The target is a HicA family addiction module toxin from a Gammaproteobacteria bacterium.

Target sequence: MPRLRRFSSRQLIRALQGFGFQVESMKGSHAKFVRETDEGRREVLIAPVTDPLAIGTISAIYRQASRFIPQEDLRAAFFED

Starting antibody Fv, with heavy (H:) and light (L:) chains each numbered sequentially: VH: QVQLVQSGAEVKKPGSSVKVSCKASGGTINNYPFSWVRQAPGQGLEWMGWIWLSIDKTNYAQKFQGRVIITADESSNTAYMELNSLKSEDTAVYYCAKRGFGTDEKTGKRQIVGLGIWGQGTMVTVSS VL: DIVLTQTPLSLPVSLGDQASISCRSSQSLLSSYGNTYLHWYLQKPGQSPKLLIYKVSNRFSGVPDRFSGSGSGTDFTLKISRVEAEDLGVYFCSQGGLIRPLTFGAGTKLELK

Computed backbone of the complex, before any changes:
Amino acid sequence: MPRLRRFSSRQLIRALQGFGFQVESMKGSHAKFVRETDEGRREVLIAPVTDPLAIGTISAIYRQASRFIPQEDLRAAFFED
Amino acid sequence: QVQLVQSGAEVKKPGSSVKVSCKASGGTINNYPFSWVRQAPGQGLEWMGWIWLSIDKTNYAQKFQGRVIITADESSNTAYMELNSLKSEDTAVYYCAKRGFGTDEKTGKRQIVGLGIWGQGTMVTVSS
Amino acid sequence: DIVLTQTPLSLPVSLGDQASISCRSSQSLLSSYGNTYLHWYLQKPGQSPKLLIYKVSNRFSGVPDRFSGSGSGTDFTLKISRVEAEDLGVYFCSQGGLIRPLTFGAGTKLELK
């Protein structure tokens, strides 16, 4: 089984920004990440960003992001080789 | 628009080192694999390595392992490539390059693609 | 390492001609996720390379539709339907996904007869 990468909250934010997301707002421990497609659609994911990030939290963020990001690209950032 | 601006040309002696900088504007350089590619005069392109700061990883081409150090400074939005123990064969233009974005027409998903954004290049000449 | 072999190395053309450039890989470029990370670049004299085609057949932003890519497995082709003066230069194929080492073909010089 490939291992899910252990992110700090800073590393997670930077990884998602690398896929074109920006932090639009914060509510408590949760950040709203938004990117706009070339067709003008907004793609939104909501994630807790309070350290330490549990593995289950990182897994949930991966599943959210997979709606918008091809699996091979997303796995490169989220899983250890 | 993301732009990559590299430091100026350098003339070096064999056995010395060079450190080329690459400053980004209009976007960050520390989120994806950020690559260095070189091209000797009249020759093809040769990938040297990449740095991916967001996950604390570097990857170097085997040919350069032990001689190349790729770093980045997040606060100045600048990447660096240092090549040690220079030889005349290291005379080349050195490019920094960042991955681009493309859209998959079938699914509509945005994806990271090839090297879509390149610096202007830095000529490094190694001669006695 | 994966070796990419381009043919021809020099391609003389007249403006308005169709041009076709081949890239062959020493092994299949198909990933286990069904992606083929084969890209094409153009480098004009005195300029940095520019991405033209990514993942075999997708045109990068701003690339005219006279450029098309095709192929699978180990054999890939870049076509230019009507060569214009701005298309002259050296074309490189490249392979590499997000994290693996990149390699480049030796280049094909597209030049006037």

Every structure and binding outcome here is a computed prediction, with no measured affinity behind it.

## Candidate 1: H:Ser54→Ala

H:Ser54, in CDR-H2, rests against the target's Arg14 (target residues carry no prefix). With alanine there, predicted binding is about the same, so the starting design stays. Alanine keeps the contact, suggesting that the hydroxyl adds little, while nearby H:Asn31 and H:Tyr32 lose their packing on Gly18 and Phe19, respectively.

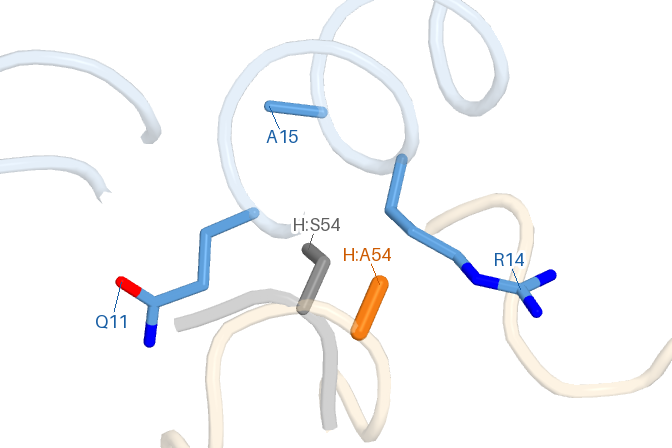
H:Ser54→Ala beside Gln11, Arg14 and Ala15, with the old side chain gray, the new one orange and target residues blue. In every panel, a dashed line is a polar contact in that particular model; the text follows the consensus of the predictions, so the two can differ.

## Candidate 2: L:Tyr33→Glu

L:Tyr33, in CDR-L1, lies across Gln71, Glu72 and Arg75 on a target helix and hydrogen-bonds to Arg75. The edit is predicted to diminish binding. Glutamate forms a salt bridge with Arg75 but also sits close to negatively charged Glu72. Repulsion and the loss of the ring probably outweigh the new pairing.

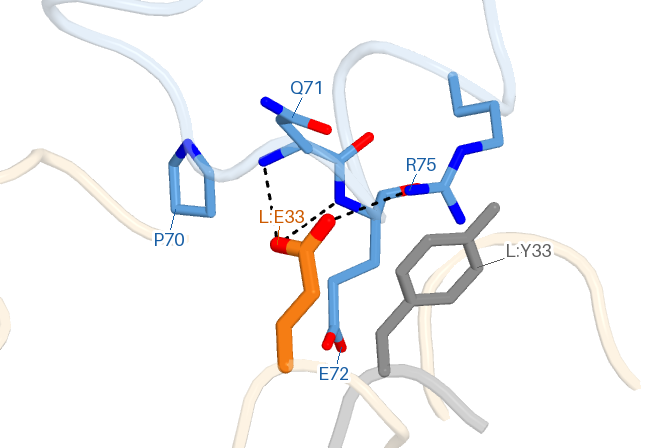
L:Tyr33→Glu with Gln71, Glu72 and Arg75.

## Candidate 3: H:Asn31→Phe, H:Ser54→Phe, L:Ser31→Asp, L:Tyr33→Asp

H:Asn31 touches Gly18 and H:Ser54 touches Arg14, while L:Ser31 hydrogen-bonds to Glu72 and L:Tyr33 covers the helix around it. This candidate comes out far behind in the prediction, with no reliable binding pose. Acids beside Glu72 and bulky rings replacing small residues are both plausible causes, but cannot be separated.

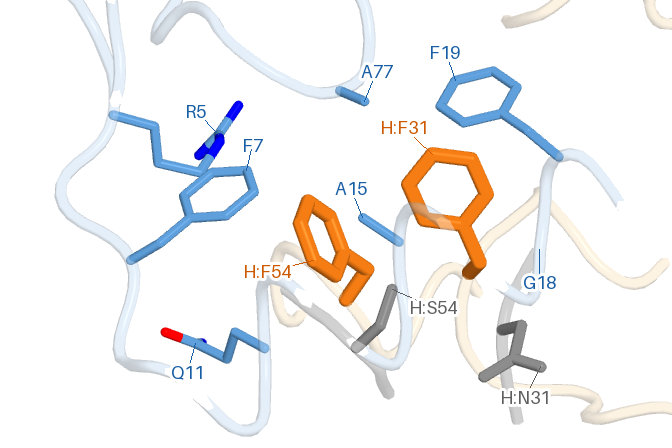
H:Ser54→Phe and H:Asn31→Phe near Gln11, Ala15, Gly18 and Phe19.

## Candidate 4: H:Lys109→Ile

In CDR-H3, H:Lys109 lies along Phe68 and Pro70 and hydrogen-bonds to the backbone of Ser66. The isoleucine version is predicted to bind far more weakly, and the model cannot place it with confidence. Isoleucine cannot make that side-chain bond, and its branch next to the backbone may fit poorly where lysine is slender.

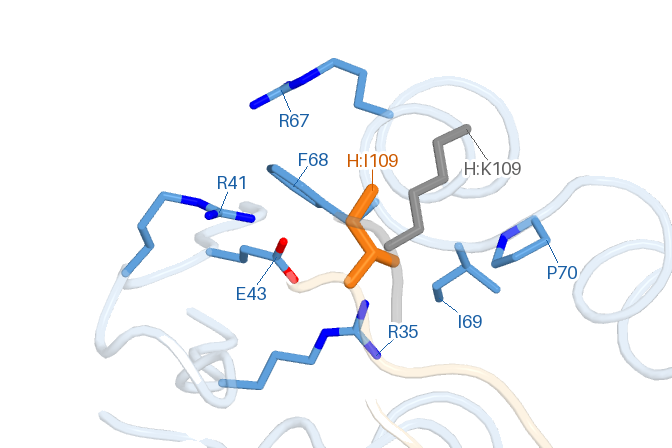
H:Lys109→Ile, laid onto the earlier design's pose, near Arg67, Phe68 and Pro70.

## Candidate 5: L:Tyr37→Lys

L:Tyr37 both presses against Glu72 and hydrogen-bonds to it. Lysine is predicted to bind worse, and its pose is uncertain. Although a positive charge would seem to suit Glu72, a flexible chain may be a poor substitute for a ring that holds its hydroxyl in place.

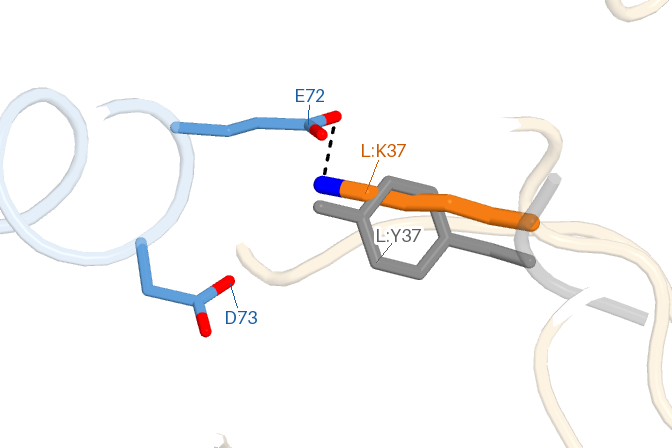
L:Tyr37→Lys beside Glu72 and Asp73.

## Candidate 6: H:Phe101→Leu

H:Phe101, in CDR-H3, only grazes Phe19. The prediction is essentially unchanged, and the starting design remains the best design so far. Leucine brushes Phe19 just as lightly, so the ring appears dispensable here.

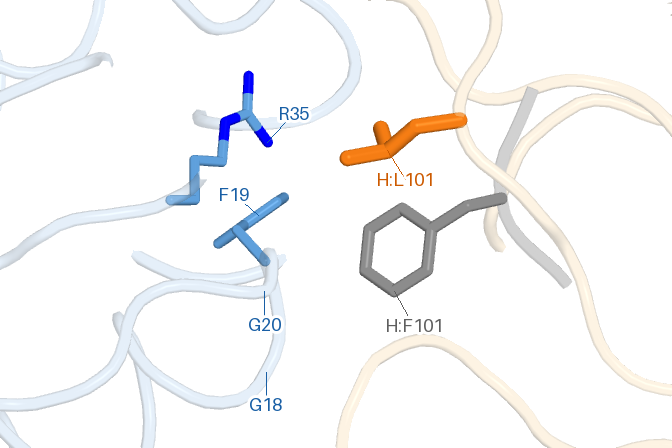
H:Phe101→Leu near Gly18, Phe19 and Gly20.

## Candidate 7: H:Thr28→Ile, H:Asn31→Ala, H:Asp56→Glu, H:Arg110→Gln

H:Thr28 and H:Asp56 have no stable contact with the target, and H:Asn31 touches Gly18. H:Arg110 lies against Arg35, putting positive charges together. The combination is predicted to boost binding and becomes the best design so far.

H:Gln110 still packs on Arg35, without the repulsion, and H:Ile28 reaches Gln17. H:Ala31 and H:Glu56 only skim Gly18 and Gln11, respectively. Elsewhere, H:Tyr32 gains a hydrogen bond to the Asp73 backbone, while the H:Leu53 backbone loses its bond to Arg14. Charge relief is an appealing explanation, though no edit is tested alone.

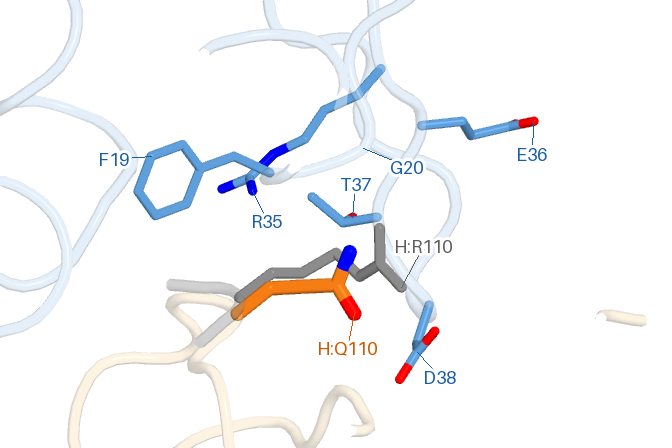
H:Arg110→Gln with Arg35, Thr37 and Asp38.

## Candidate 8: H:Ser54→Val, H:Phe101→Ile, L:Ser31→Ala, L:Leu98→Gln

In the updated design, H:Ser54 sits against Arg14, H:Phe101 against Phe19, and L:Leu98 against Asp73 and Ala76. L:Ser31 hydrogen-bonds to Glu72. Together, these edits are predicted to make binding much worse.

H:Val54 meets Phe7 instead of Arg14, H:Ile101 makes only glancing contact, L:Ala31 loses Glu72, and L:Gln98 keeps only Ala76. The setback may be the sum of these losses.

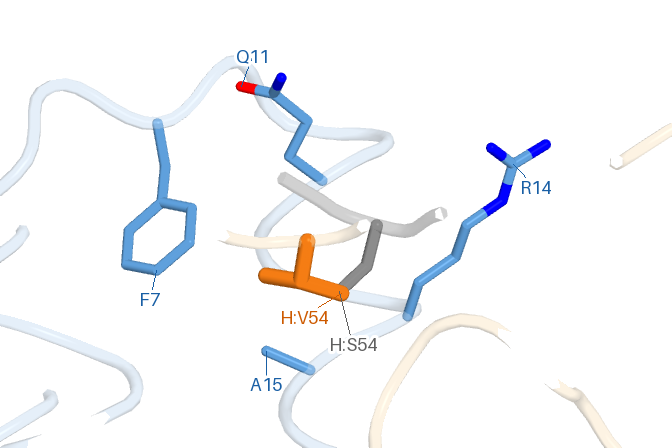
H:Ser54→Val among Phe7, Gln11, Arg14 and Ala15.

## Candidate 9: H:Asn30→Tyr, H:Ile112→Lys

H:Asn30 lightly touches Arg14 and Gln17. H:Ile112 packs against Phe19, and its backbone hydrogen-bonds to Asp73. The pair comes out behind in the prediction.

H:Tyr30 settles on Arg14, and H:Lys57 gains a salt bridge with Asp81. H:Lys112 keeps the Asp73 bond but trades Phe19 packing for a hydrogen bond to the Gly18 backbone, while H:Tyr32 loses its bond to Asp73. Putting a charge in place of a hydrophobic contact may be the main cost.

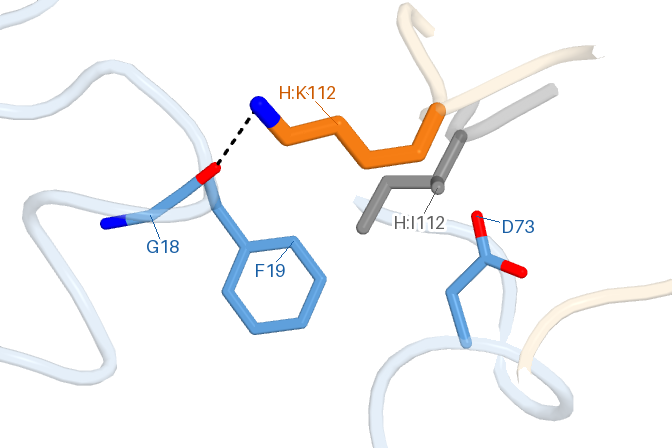
H:Ile112→Lys beside Gly18, Phe19 and Asp73.

## Candidate 10: H:Ile55→Ser, L:Asn35→Leu

H:Ile55 leans on Arg5, while L:Asn35 touches Glu72 and hydrogen-bonds to it. Predicted binding is far weaker, and no dependable pose emerges. Serine offers less hydrophobic surface, and leucine has no polar group to offer a carboxylate, so either edit could be responsible.

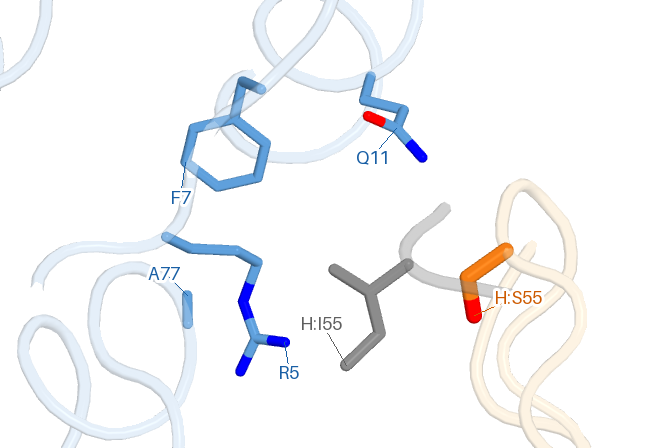
H:Ile55→Ser, laid onto the earlier design's pose, near Arg5, Phe7 and Ala77.

## Candidate 11: H:Ser54→Ala

The first edit returns, now on top of candidate 7, where H:Ser54 still rests on Arg14. This time it comes out ahead in the prediction and is carried forward. Alanine keeps the same contact, so the contacts do not explain the gain. An edit's value evidently can depend on the rest of the design.

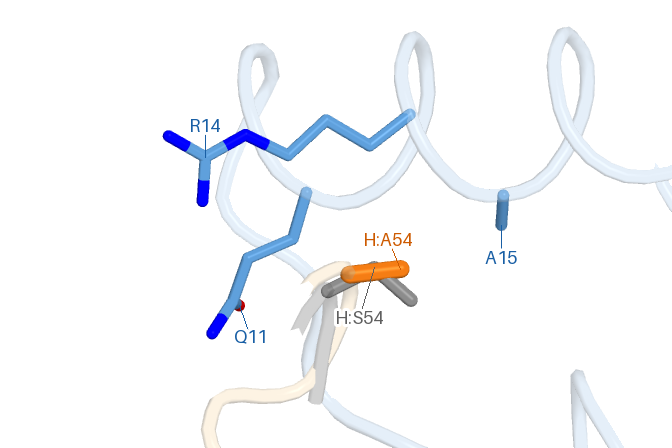
H:Ser54→Ala with Gln11, Arg14 and Ala15.

## Candidate 12: H:Ala31→Asn, H:Thr103→Glu

H:Ala31 makes faint contact with Gly18, and H:Thr103 hydrogen-bonds to Asp38 in a target loop. This candidate is predicted to bind much more weakly.

The restored H:Asn31 packs on Gly18 again, and H:Gln110 picks up a hydrogen bond to Asp38. H:Glu103, however, loses threonine's bond and brings a negative charge up to Asp38 and Glu39, which makes it the likelier cause.

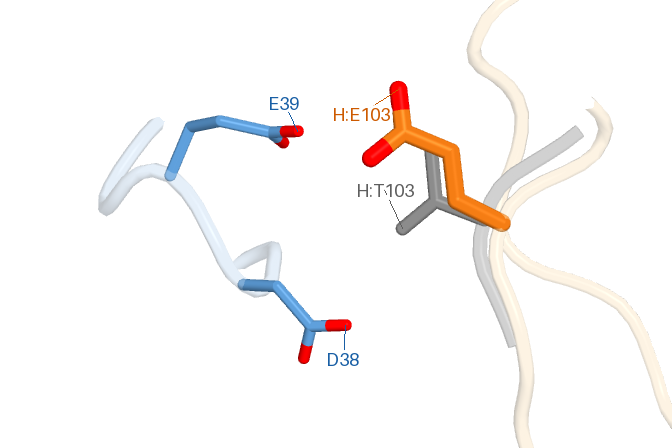
H:Thr103→Glu next to Asp38 and Glu39.

## Candidate 13: H:Ala54→Val, H:Glu56→Pro, L:Ser31→Tyr

H:Ala54 rests on Arg14, H:Glu56 grazes Gln11, and L:Ser31 hydrogen-bonds to Glu72. The prediction puts these edits far behind the best design so far.

H:Val54 adds packing and a backbone hydrogen bond with Gln11, and CDR-H3 gains contacts, but H:Pro56 has no lasting partner. L:Tyr31 touches Glu72 without bonding to it, and L:Tyr37 loses its Glu72 bond too. Those losses may dominate, though proline could also strain CDR-H2.

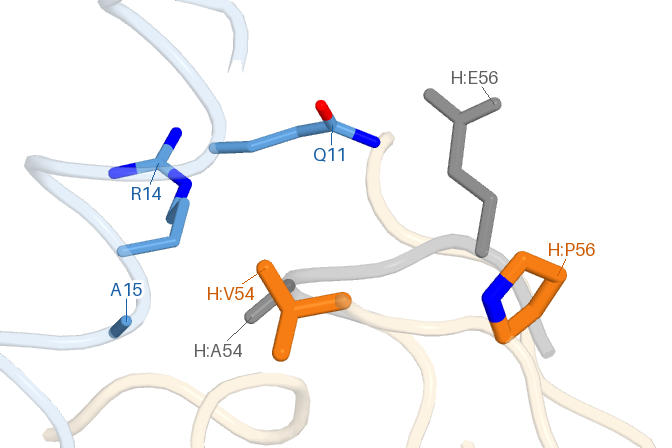
H:Ala54→Val and H:Glu56→Pro near Gln11, Arg14 and Ala15.

## Candidate 14: H:Asn30→Ser, H:Phe101→Leu

By now H:Asn30 packs on Arg14, and H:Phe101 on Phe19 and Gly20. The pair is predicted to bind more tightly, giving a new best design so far.

H:Ser30 hydrogen-bonds to Arg14, and H:Ile28 and H:Ala31 close in on the same arginine. H:Leu101 stays on Phe19, where H:Trp52 arrives as H:Tyr32 withdraws. Leucine alone made little difference earlier, which hints at serine, but the surrounding design has since changed.

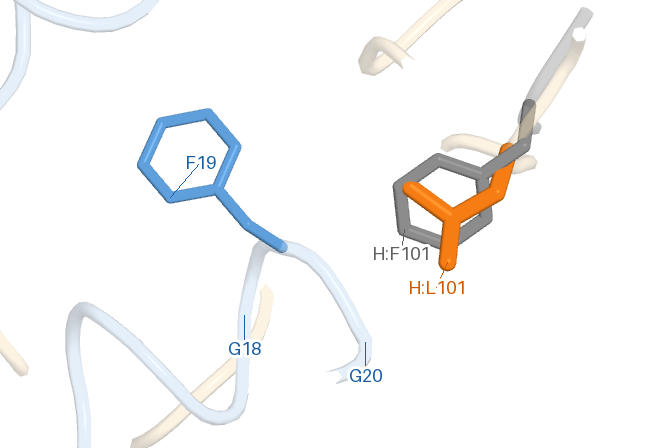
H:Phe101→Leu with Gly18, Phe19 and Gly20.

## Candidate 15: H:Ile55→Ala, H:Gly102→Ser, H:Gly108→Pro, L:Tyr33→Trp

H:Ile55 now nestles among Arg5, Phe7 and Ala77. H:Gly102 skims Asp38, the H:Gly108 backbone hydrogen-bonds to Arg41, and L:Tyr33 spans Gln71, Glu72 and Arg75. These edits are predicted to diminish binding sharply, leaving no trustworthy pose.

Alanine may leave a gap, replacing glycines may distort CDR-H3, and tryptophan lacks tyrosine's hydroxyl for Arg75. No single cause can be picked out.

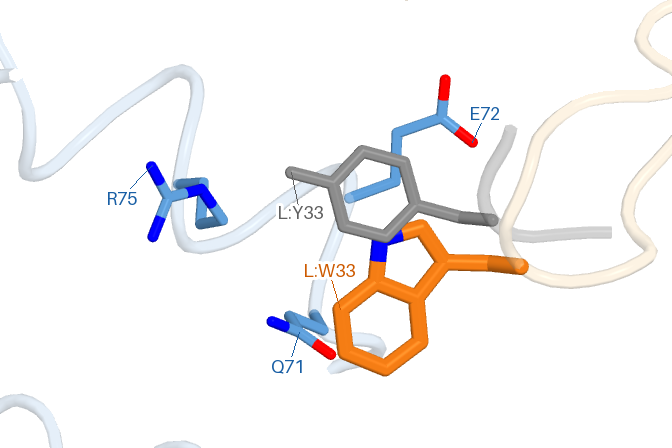
L:Tyr33→Trp, laid onto the earlier design's pose, beside Gln71, Glu72 and Arg75.

## Candidate 16: H:Ile55→Val, H:Gln111→Gly, L:Ser31→Asn

H:Ile55 contacts Arg5, Phe7 and Ala77, H:Gln111 lies on Pro70, and L:Ser31 hydrogen-bonds to Glu72. This candidate is predicted to bind better, and all its edits are kept.

H:Val55 retains isoleucine's partners and adds a backbone hydrogen bond to Arg5. L:Asn31 preserves the Glu72 bond, while H:Gly111 only brushes Pro70 and Asp73. H:Lys57 now bonds to the backbones of Ala76 and Phe79, and H:Thr103 reaches Glu39. Smaller side chains may let the loops settle closer, but the credit belongs to the group.

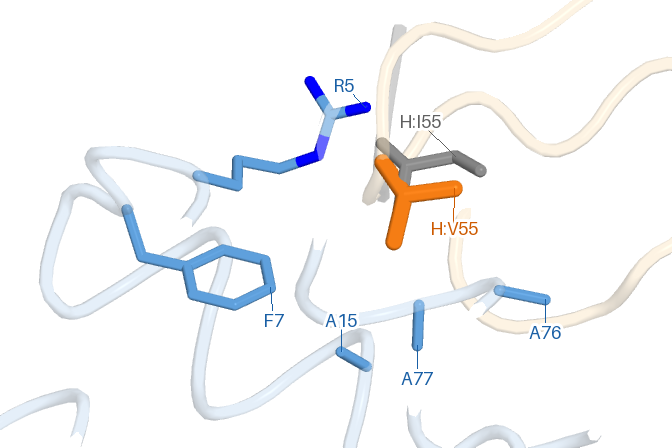
H:Ile55→Val among Arg5, Phe7 and Ala77.

## Candidate 17: H:Thr58→Glu, H:Lys109→Leu

H:Thr58 has no regular target contact. H:Lys109 runs along Phe68, Ile69 and Pro70 and bonds to the Ser66 backbone. The result is roughly level in the prediction, so neither edit is kept.

H:Glu58 also finds no partner. H:Leu109 holds on to Phe68 and Pro70 but loses Ser66 and Ile69. The bonds from H:Ser30 to Arg14 and between the H:Gln110 and Phe68 backbones also disappear, at little apparent cost.

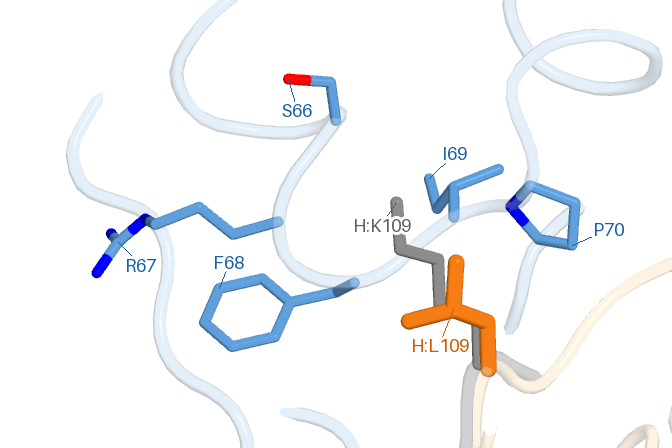
H:Lys109→Leu with Ser66, Phe68, Ile69 and Pro70.

## Candidate 18: H:Lys109→Leu, L:Leu102→Ile

H:Lys109 starts with the same contacts from Ser66 to Pro70, and L:Leu102, in CDR-L3, has no steady partner. Predicted binding hardly moves, and the best design so far stands.

L:Ile102 stays clear of the target, and H:Leu109 packs on Phe68 and Pro70, with the same hydrogen bonds lost as before. The Ser66 bond therefore looks dispensable. Isoleucine's earlier setback may reflect its shape, although it was tested in a different design.

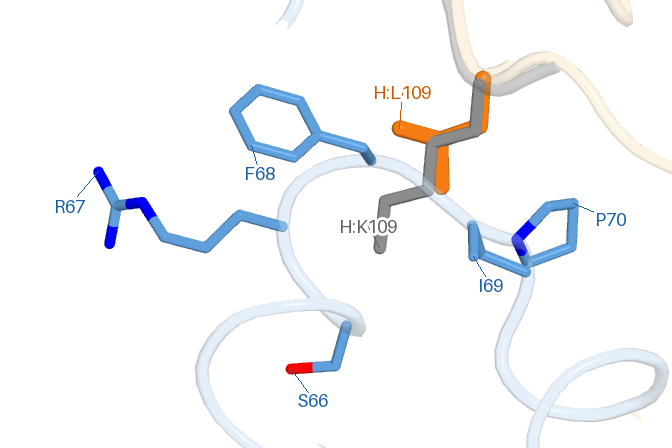
H:Lys109→Leu beside Ser66, Arg67, Phe68 and Pro70.

## The final design

Candidate 16 is the overall best, with a confidently modelled interface and far better predicted binding than the start. It carries H:Thr28→Ile, H:Asn30→Ser, H:Asn31→Ala, H:Ser54→Ala, H:Ile55→Val, H:Asp56→Glu, H:Phe101→Leu, H:Arg110→Gln, H:Gln111→Gly and L:Ser31→Asn.

Final sequence: VH: QVQLVQSGAEVKKPGSSVKVSCKASGGIISAYPFSWVRQAPGQGLEWMGWIWLAVEKTNYAQKFQGRVIITADESSNTAYMELNSLKSEDTAVYYCAKRGLGTDEKTGKQGIVGLGIWGQGTMVTVSS VL: DIVLTQTPLSLPVSLGDQASISCRSSQSLLNSYGNTYLHWYLQKPGQSPKLLIYKVSNRFSGVPDRFSGSGSGTDFTLKISRVEAEDLGVYFCSQGGLIRPLTFGAGTKLELK

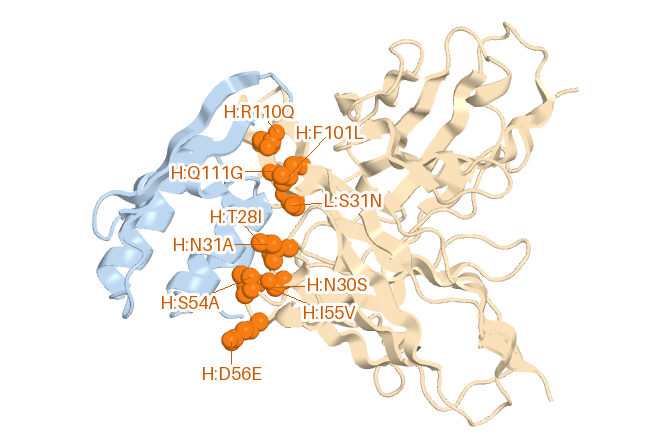
The whole final complex, with the target pale blue, the binder pale orange and side chains that differ from the start as orange spheres.

## What this target wants

Around Glu72, the predictions favor neutral hydrogen-bond donors: serine or asparagine at L:31, asparagine at L:35 and tyrosine at L:37. Tyrosine at L:33 covers the helix and bonds to Arg75. Acids at L:31 or L:33 appear only in candidates that fall behind, and lysine is no replacement for L:Tyr37.

Against Arg14, they favor small residues, with serine at H:30 and alanine at H:31 and H:54, supported by the untouched framework residue H:Glu74, which pairs with Arg10 and Arg14. Every candidate with valine or phenylalanine at H:54 fares poorly, though always alongside other edits.

Hydrophobic contacts appear to suit the rest of that face. Valine or isoleucine at H:55 meets Arg5, Phe7 and Ala77, while H:Trp52, H:Leu101 and H:Ile112 gather around Phe19. At H:109, lysine or leucine can lie along Phe68 and Pro70, but isoleucine is disfavored.

Finally, the predictions favor neutral polar residues where CDR-H3 meets charges: glutamine at H:110 beside Arg35, and threonine at H:103 beside Asp38 and Glu39. They argue against putting a like charge at either site, and against trading away an established contact simply to gain a new one.